Engineer: The target is a C_GCAxxG_C_C family protein from Bacillota.

Target sequence: MKGNKELAVKKFKQGYNCCQAVACAYCEELGVKEEDVFRLTEGFGLGMGGLRDTCGAVTGMFLVISLANSAGDMEHPLKTKMDTYARFREAARKFTEKNGSIYCRDLKNMDGPQPLICCTQCVEDAAALIDEMEFGQES

Starting minibinder sequence: GLSREELLEYLRIIFDEYGDLLMKGYKEPNEEFKKFLKIIINSLEVKDKEVFYEAYKEVAEEYKKRR

Predicted structure:
Amino acid sequence: MKGNKELAVKKFKQGYNCCQAVACAYCEELGVKEEDVFRLTEGFGLGMGGLRDTCGAVTGMFLVISLANSAGDMEHPLKTKMDTYARFREAARKFTEKNGSIYCRDLKNMDGPQPLICCTQCVEDAAALIDEMEFGQES
Amino acid sequence: GLSREELLEYLRIIFDEYGDLLMKGYKEPNEEFKKFLKIIINSLEVKDKEVFYEAYKEVAEEYKKRR
């Protein structure tokens, strides 16, 4: 996956939330309708509708990983499941290593004086992790 | 349109999500910030811009005090 970090930030600055911005930036490359993904991701901002749970940029990254890695094989639903789970864990580990957490509450440092990272940087970092990933060789 | 209280509620959520962009643009306004602010105004269907800007200033001060 490649070259969509700047597009994700641009969409965030156009009023997409963190999840929408990250996920929608990859729609063309993934061959999915941006309108559908925009609607699917709308509730995930502010750590899932304000619950301060998983950061929207991270859940947007997770959506992209699922779309890119899944075989989409409804007749063999376990075919890629465990690999997709492992990719989520690795991406979350890398995001946490850089930023301290994947959770909105922690990243905004709700109990402290200053956020650990701003939302724009979360969008950039999530998109950068997607851009580092390879999802097999498509033929 | 939105009541003043509803407008404050929405602006608090918007600042929660975009606060660094909004505070940076408030300090050093540019064309990108103006476009973003227009998106907010249009999305909220603001009828009275003076009410909007007073609410915006109030929420910006709240945000600044918490940060």

Analyst: All structures and outcomes here are computed from predictions of the binding interface, not measured.

Engineer: The first step puts threonine in place of the binder's Phe33. What happens?

Analyst: The modelled interaction stays about the same. Neither residue makes steady contact with the target from this spot in helix 2, which probably explains it. The starting design remains the template, the best design so far, on which each change is made.

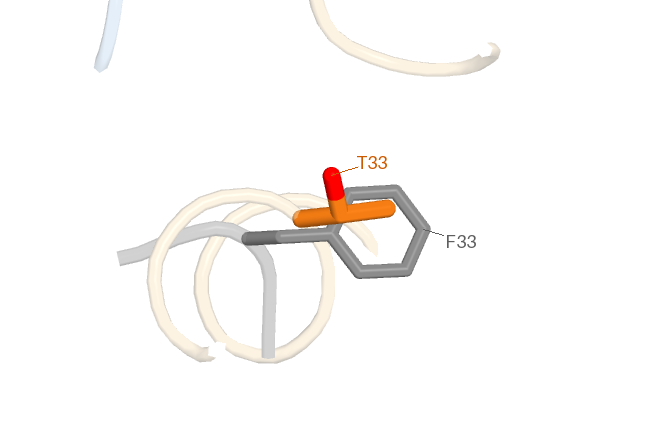
Threonine in place of binder Phe33, with the old side chain gray and the new one orange; target residues, otherwise blue, are too distant to appear. These views use one predicted model apiece and draw its polar contacts as dashes; some don't hold up in repeat predictions, and the text doesn't count them.

Engineer: What about isoleucine in place of Leu21, in helix 1?

Analyst: There is no real shift in the modelled interaction. Both side chains rest against the target's Phe12 and Lys13, so one hydrophobic isomer seems to serve as well as the other. The template keeps leucine.

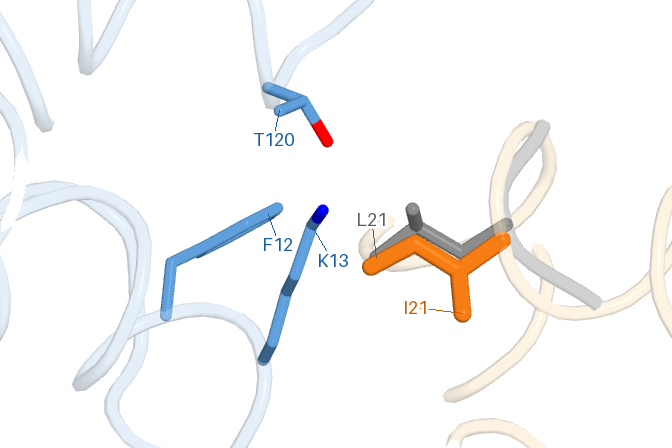
Isoleucine in place of binder Leu21, with target Phe12, Lys13 and Thr120.

Engineer: And valine in place of the neighbouring Asp20?

Analyst: The modelled interaction gets weaker, so aspartate stays. Valine still lies against the target's Cys118, as aspartate does. That suggests the polar, charged carboxylate offers something beyond simple packing.

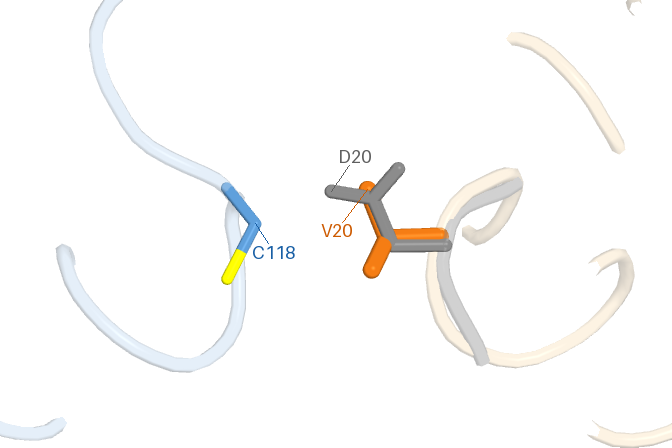
Valine in place of binder Asp20, with target Cys118.

Engineer: In helix 2, how does methionine fare in place of Glu32?

Analyst: It weakens the modelled interaction and is dropped. Glutamate packs against the target's Lys13 and forms a salt bridge with it, which neutral methionine cannot do. The variant has no reliably predicted placement on the target, so blaming the missing charge is an inference.

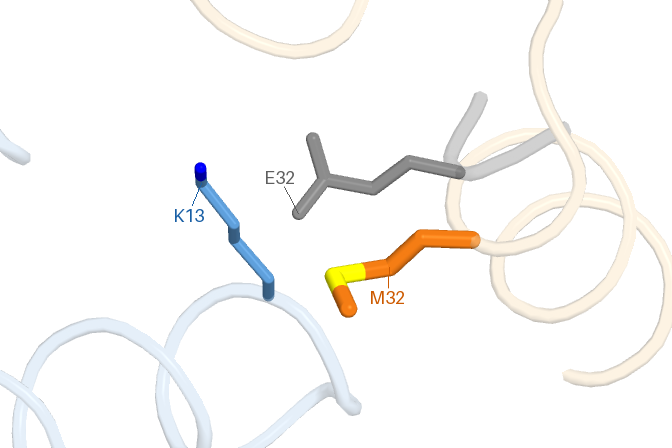
Methionine in place of binder Glu32, with target Lys13.

Engineer: And tyrosine in place of Glu32?

Analyst: Again the modelled interaction is weaker. The complex is too uncertain to show what tyrosine touches. Since neither a flexible chain nor an aromatic ring replaces glutamate, the target's Lys13 probably favors a negative partner. Glu32 stays.

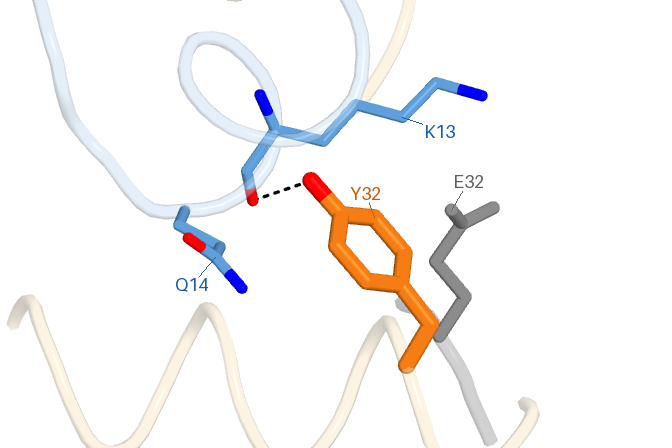
Tyrosine in place of binder Glu32, with target Lys13 and Gln14.

Engineer: What does valine do in place of Leu21?

Analyst: It leaves the modelled interaction about level. The shorter side chain still meets the target's Lys13 but no longer reaches Phe12, so that contact appears dispensable here. The template is unchanged.

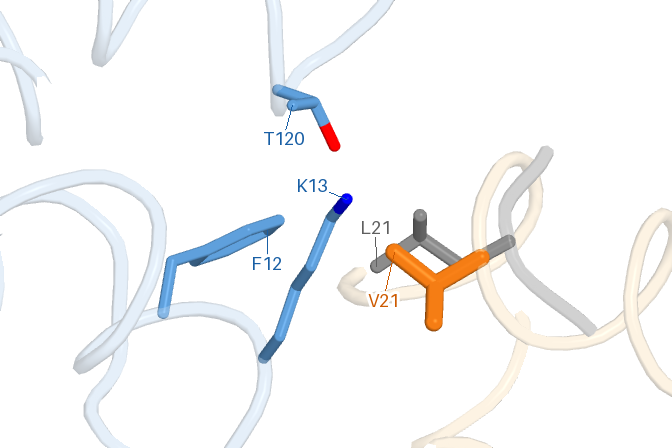
Valine in place of binder Leu21, with target Phe12, Lys13 and Thr120.

Engineer: Next is glutamate in place of Gly19, in helix 1.

Analyst: The modelled interaction gets stronger. Glycine has no steady contact, whereas glutamate forms a salt bridge with the target's Lys108, already paired with the binder's Asp16. Elsewhere, the binder's Arg67 gains a hydrogen bond to the backbone of target Asn109 and settles against target Met110 and Gln114. Both the charge pair and these distant contacts may contribute. Glu19 joins the template.

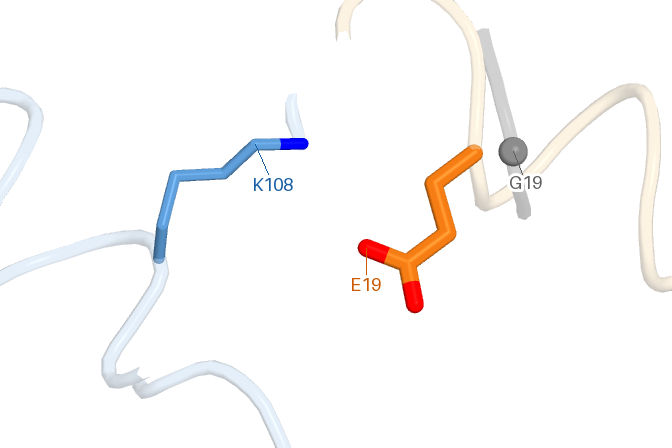
Glutamate in place of binder Gly19, with target Lys108.

Engineer: What about tryptophan in place of Tyr63, in helix 3?

Analyst: This strengthens the modelled interaction further. Tyrosine has no consistent partner on the target, but tryptophan lies against the target's Met110. Its larger ring system plausibly spans the gap, and methionine's sulfur-bearing chain suits an aromatic face. The template now carries Glu19 and Trp63.

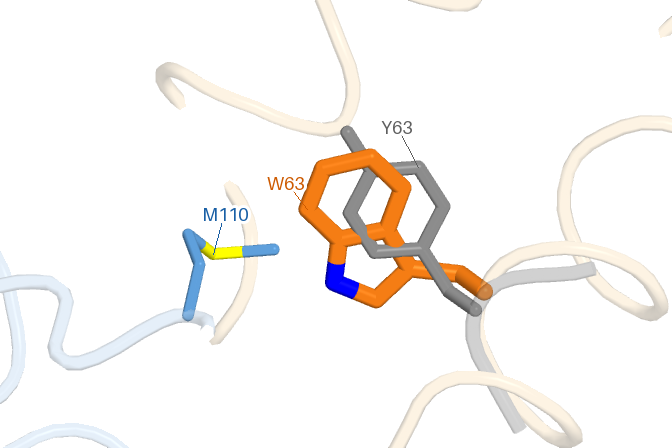
Tryptophan in place of binder Tyr63, with target Met110.

Engineer: On that template, how does glutamate do in place of Leu21?

Analyst: The modelled interaction comes out weaker, and leucine stays. Glutamate keeps contact with the target's Lys13, loses Phe12 and hydrogen-bonds to Thr120. Meanwhile the binder's Asp20 loses the hydrogen bond it makes to target Thr120 in the current template. The adjacent acids may be competing for one partner.

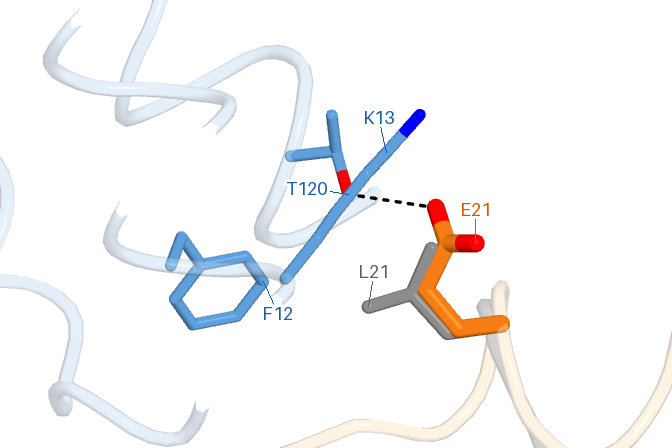
Glutamate in place of binder Leu21, with target Phe12, Lys13 and Thr120.

Engineer: And tyrosine in place of Leu21?

Analyst: That also gives a weaker modelled interaction and is not kept. Tyrosine touches the target's Lys13 but not Phe12, and the binder's Glu32 stops packing against that lysine. Valine gives up target Phe12 with no clear cost, so the likelier problem is a bulky ring disturbing its neighbours.

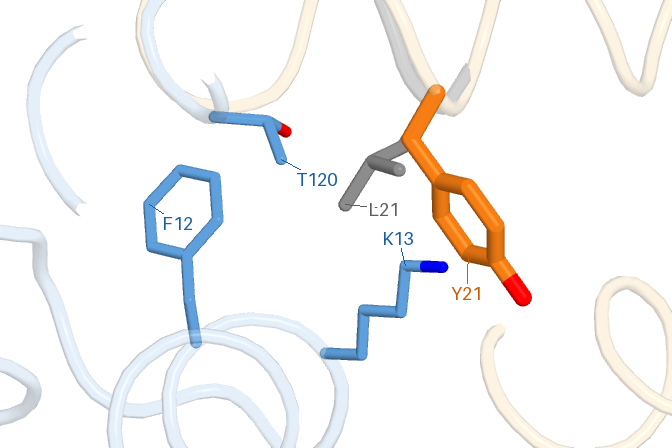
Tyrosine in place of binder Leu21, with target Phe12, Lys13 and Thr120.

Engineer: What comes of glycine in place of Asp20?

Analyst: The modelled interaction gets much weaker. Packing against the target's Cys118 and the hydrogen bond to its Thr120 both vanish, and the binder's Arg66 loses its contact with target Met110. Glycine may also loosen the helix. Together with the valine result, this points to a role for the carboxylate, and Asp20 stays.

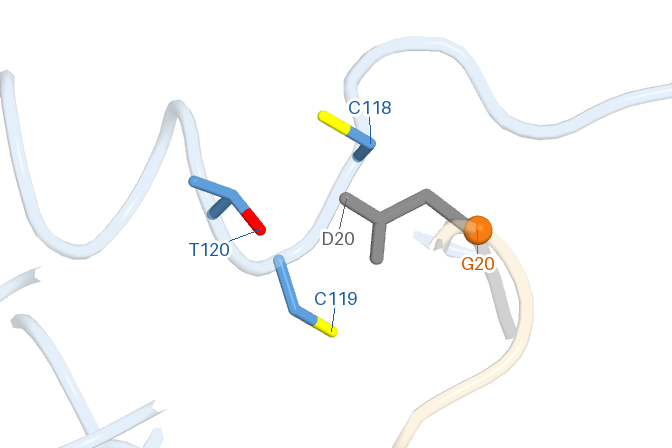
Glycine in place of binder Asp20, with target Cys118, Cys119 and Thr120.

Engineer: The next step is glutamate in place of Asp16, in helix 1.

Analyst: The modelled interaction weakens despite the conserved charge. Aspartate forms salt bridges with the target's Arg52 and Lys108. Glutamate keeps the bridge to Arg52, the packing against target Leu46 and a backbone hydrogen bond with Lys108, but rests against that lysine without a salt bridge. The binder's Glu19 loses its bridge to the lysine too. The extra length probably upsets this shared network, so the template retains Asp16.

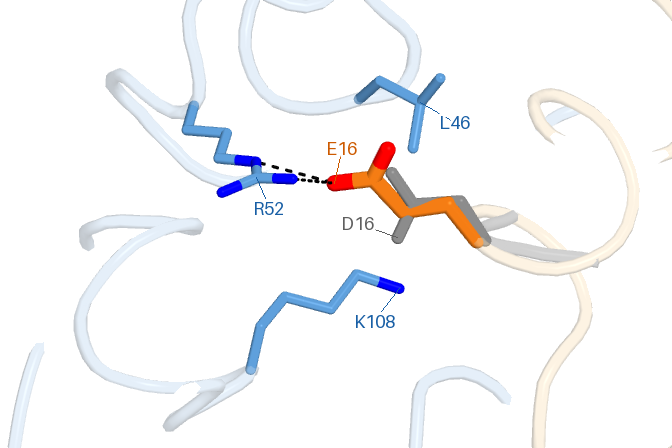
Glutamate in place of binder Asp16, with target Leu46, Arg52 and Lys108.

Engineer: How about glutamine in place of Glu19?

Analyst: The result is a far weaker modelled interaction. Glutamine is similar in size but neutral; it loses the salt bridge to the target's Lys108 and only grazes Pro115. The binder's Trp63 and Arg66 also come away from target Met110. The charge seems to be what matters, perhaps helping to seat helix 3 as well. Glu19 stays.

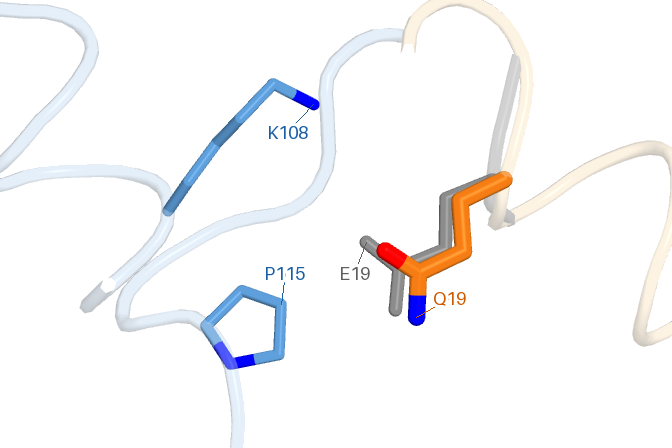
Glutamine in place of binder Glu19, with target Lys108 and Pro115.

Engineer: What happens with leucine in place of Glu17, also in helix 1?

Analyst: The modelled interaction becomes much weaker, so Glu17 remains. Glutamate sits against the target's Asn17 and Leu46, while the leucine variant cannot be placed with confidence. This partly polar site may suit a branched hydrophobe poorly, but the contacts do not explain so large a loss.

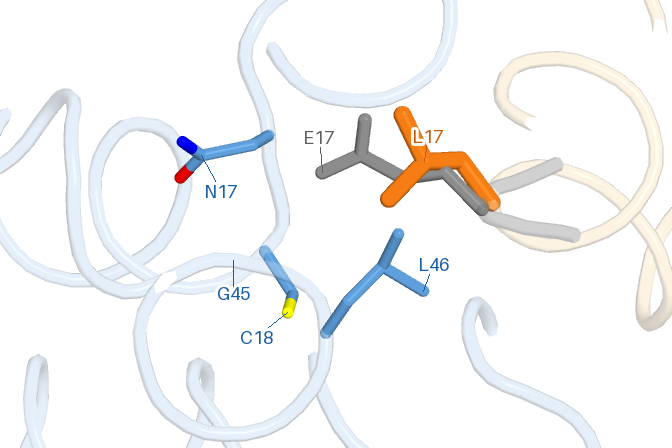
Leucine in place of binder Glu17, overlaid on the template's pose, with target Asn17, Cys18, Gly45 and Leu46.

Engineer: And valine in place of the binder's Tyr18, next door?

Analyst: It weakens the modelled interaction sharply. Tyrosine lies against the target's Phe12 and Gly15 and hydrogen-bonds to the backbone of Gly15 and Tyr16 in a target loop. No dependable arrangement emerges for valine, presumably because it lacks both the ring and the hydroxyl. Tyr18 is retained.

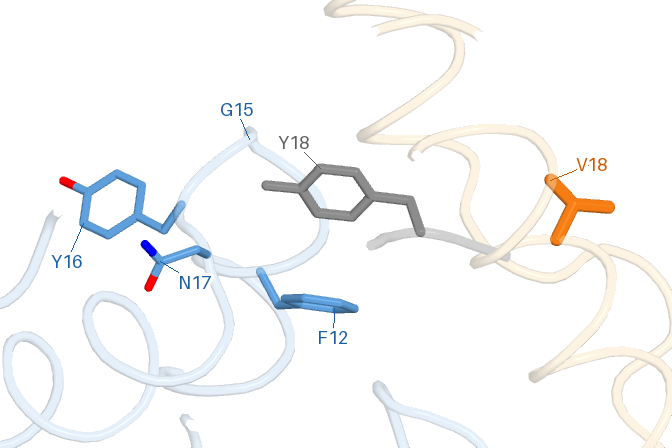
Valine in place of binder Tyr18, overlaid on the template's pose, with target Phe12, Gly15, Tyr16 and Asn17.

Engineer: What does isoleucine in place of Leu21 do now that Glu19 and Trp63 are present?

Analyst: Once more, the modelled interaction is essentially unchanged. Isoleucine preserves leucine's contacts with the target's Phe12 and Lys13, and the template stays as it is.

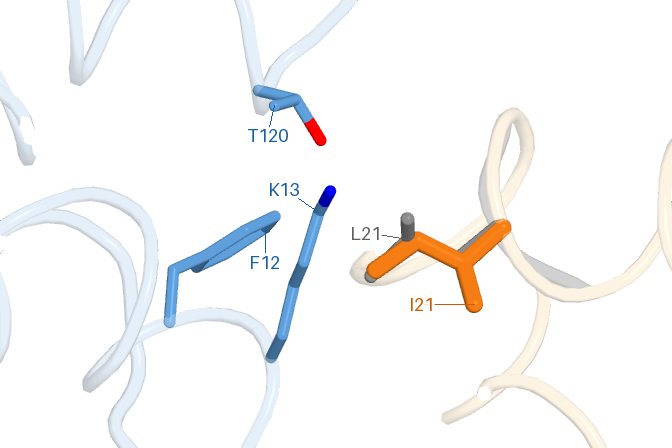
Isoleucine in place of binder Leu21, beside target Phe12, Lys13 and Thr120.

Engineer: Which design is best overall?

Analyst: The one with glutamate in place of Gly19 and tryptophan in place of Tyr63. Its modelled interaction is much stronger than the starting design's, and its interface is confidently predicted.

Final sequence: GLSREELLEYLRIIFDEYEDLLMKGYKEPNEEFKKFLKIIINSLEVKDKEVFYEAYKEVAEEWKKRR

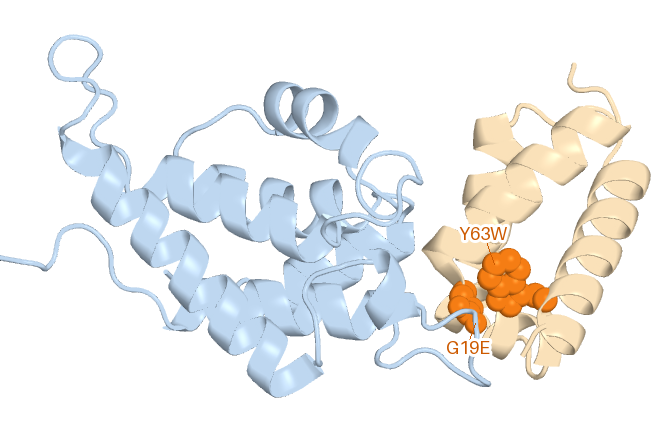
The final complex, with the target pale blue, the binder pale orange and the changed side chains, Glu19 and Trp63, as orange spheres.

Engineer: So what does this target want from a binder?

Analyst: The predictions favor an acidic helix 1 with side chains of the proper reach: a short aspartate at 16 for the target's Arg52 and Lys108, glutamate at 19 for that same lysine, glutamate at 17 against target Asn17 and Leu46, and aspartate at 20 for target Cys118 and Thr120. Among these acids, tyrosine at 18 supplies both packing and hydrogen bonds to the target's backbone.

Binder position 21 accepts leucine, isoleucine or valine, while position 33 makes no steady contact and tolerates threonine. The other helices contribute glutamate at 32 for target Lys13 and a large aromatic at 63 for target Met110. The binder's Phe36, Ile39, Arg66 and Arg67 also touch the target, though no step tests them.

The predictions disfavor replacing the interface acids with neutral residues, lengthening Asp16, shrinking Tyr18, and putting an acid or a bulky ring at 21.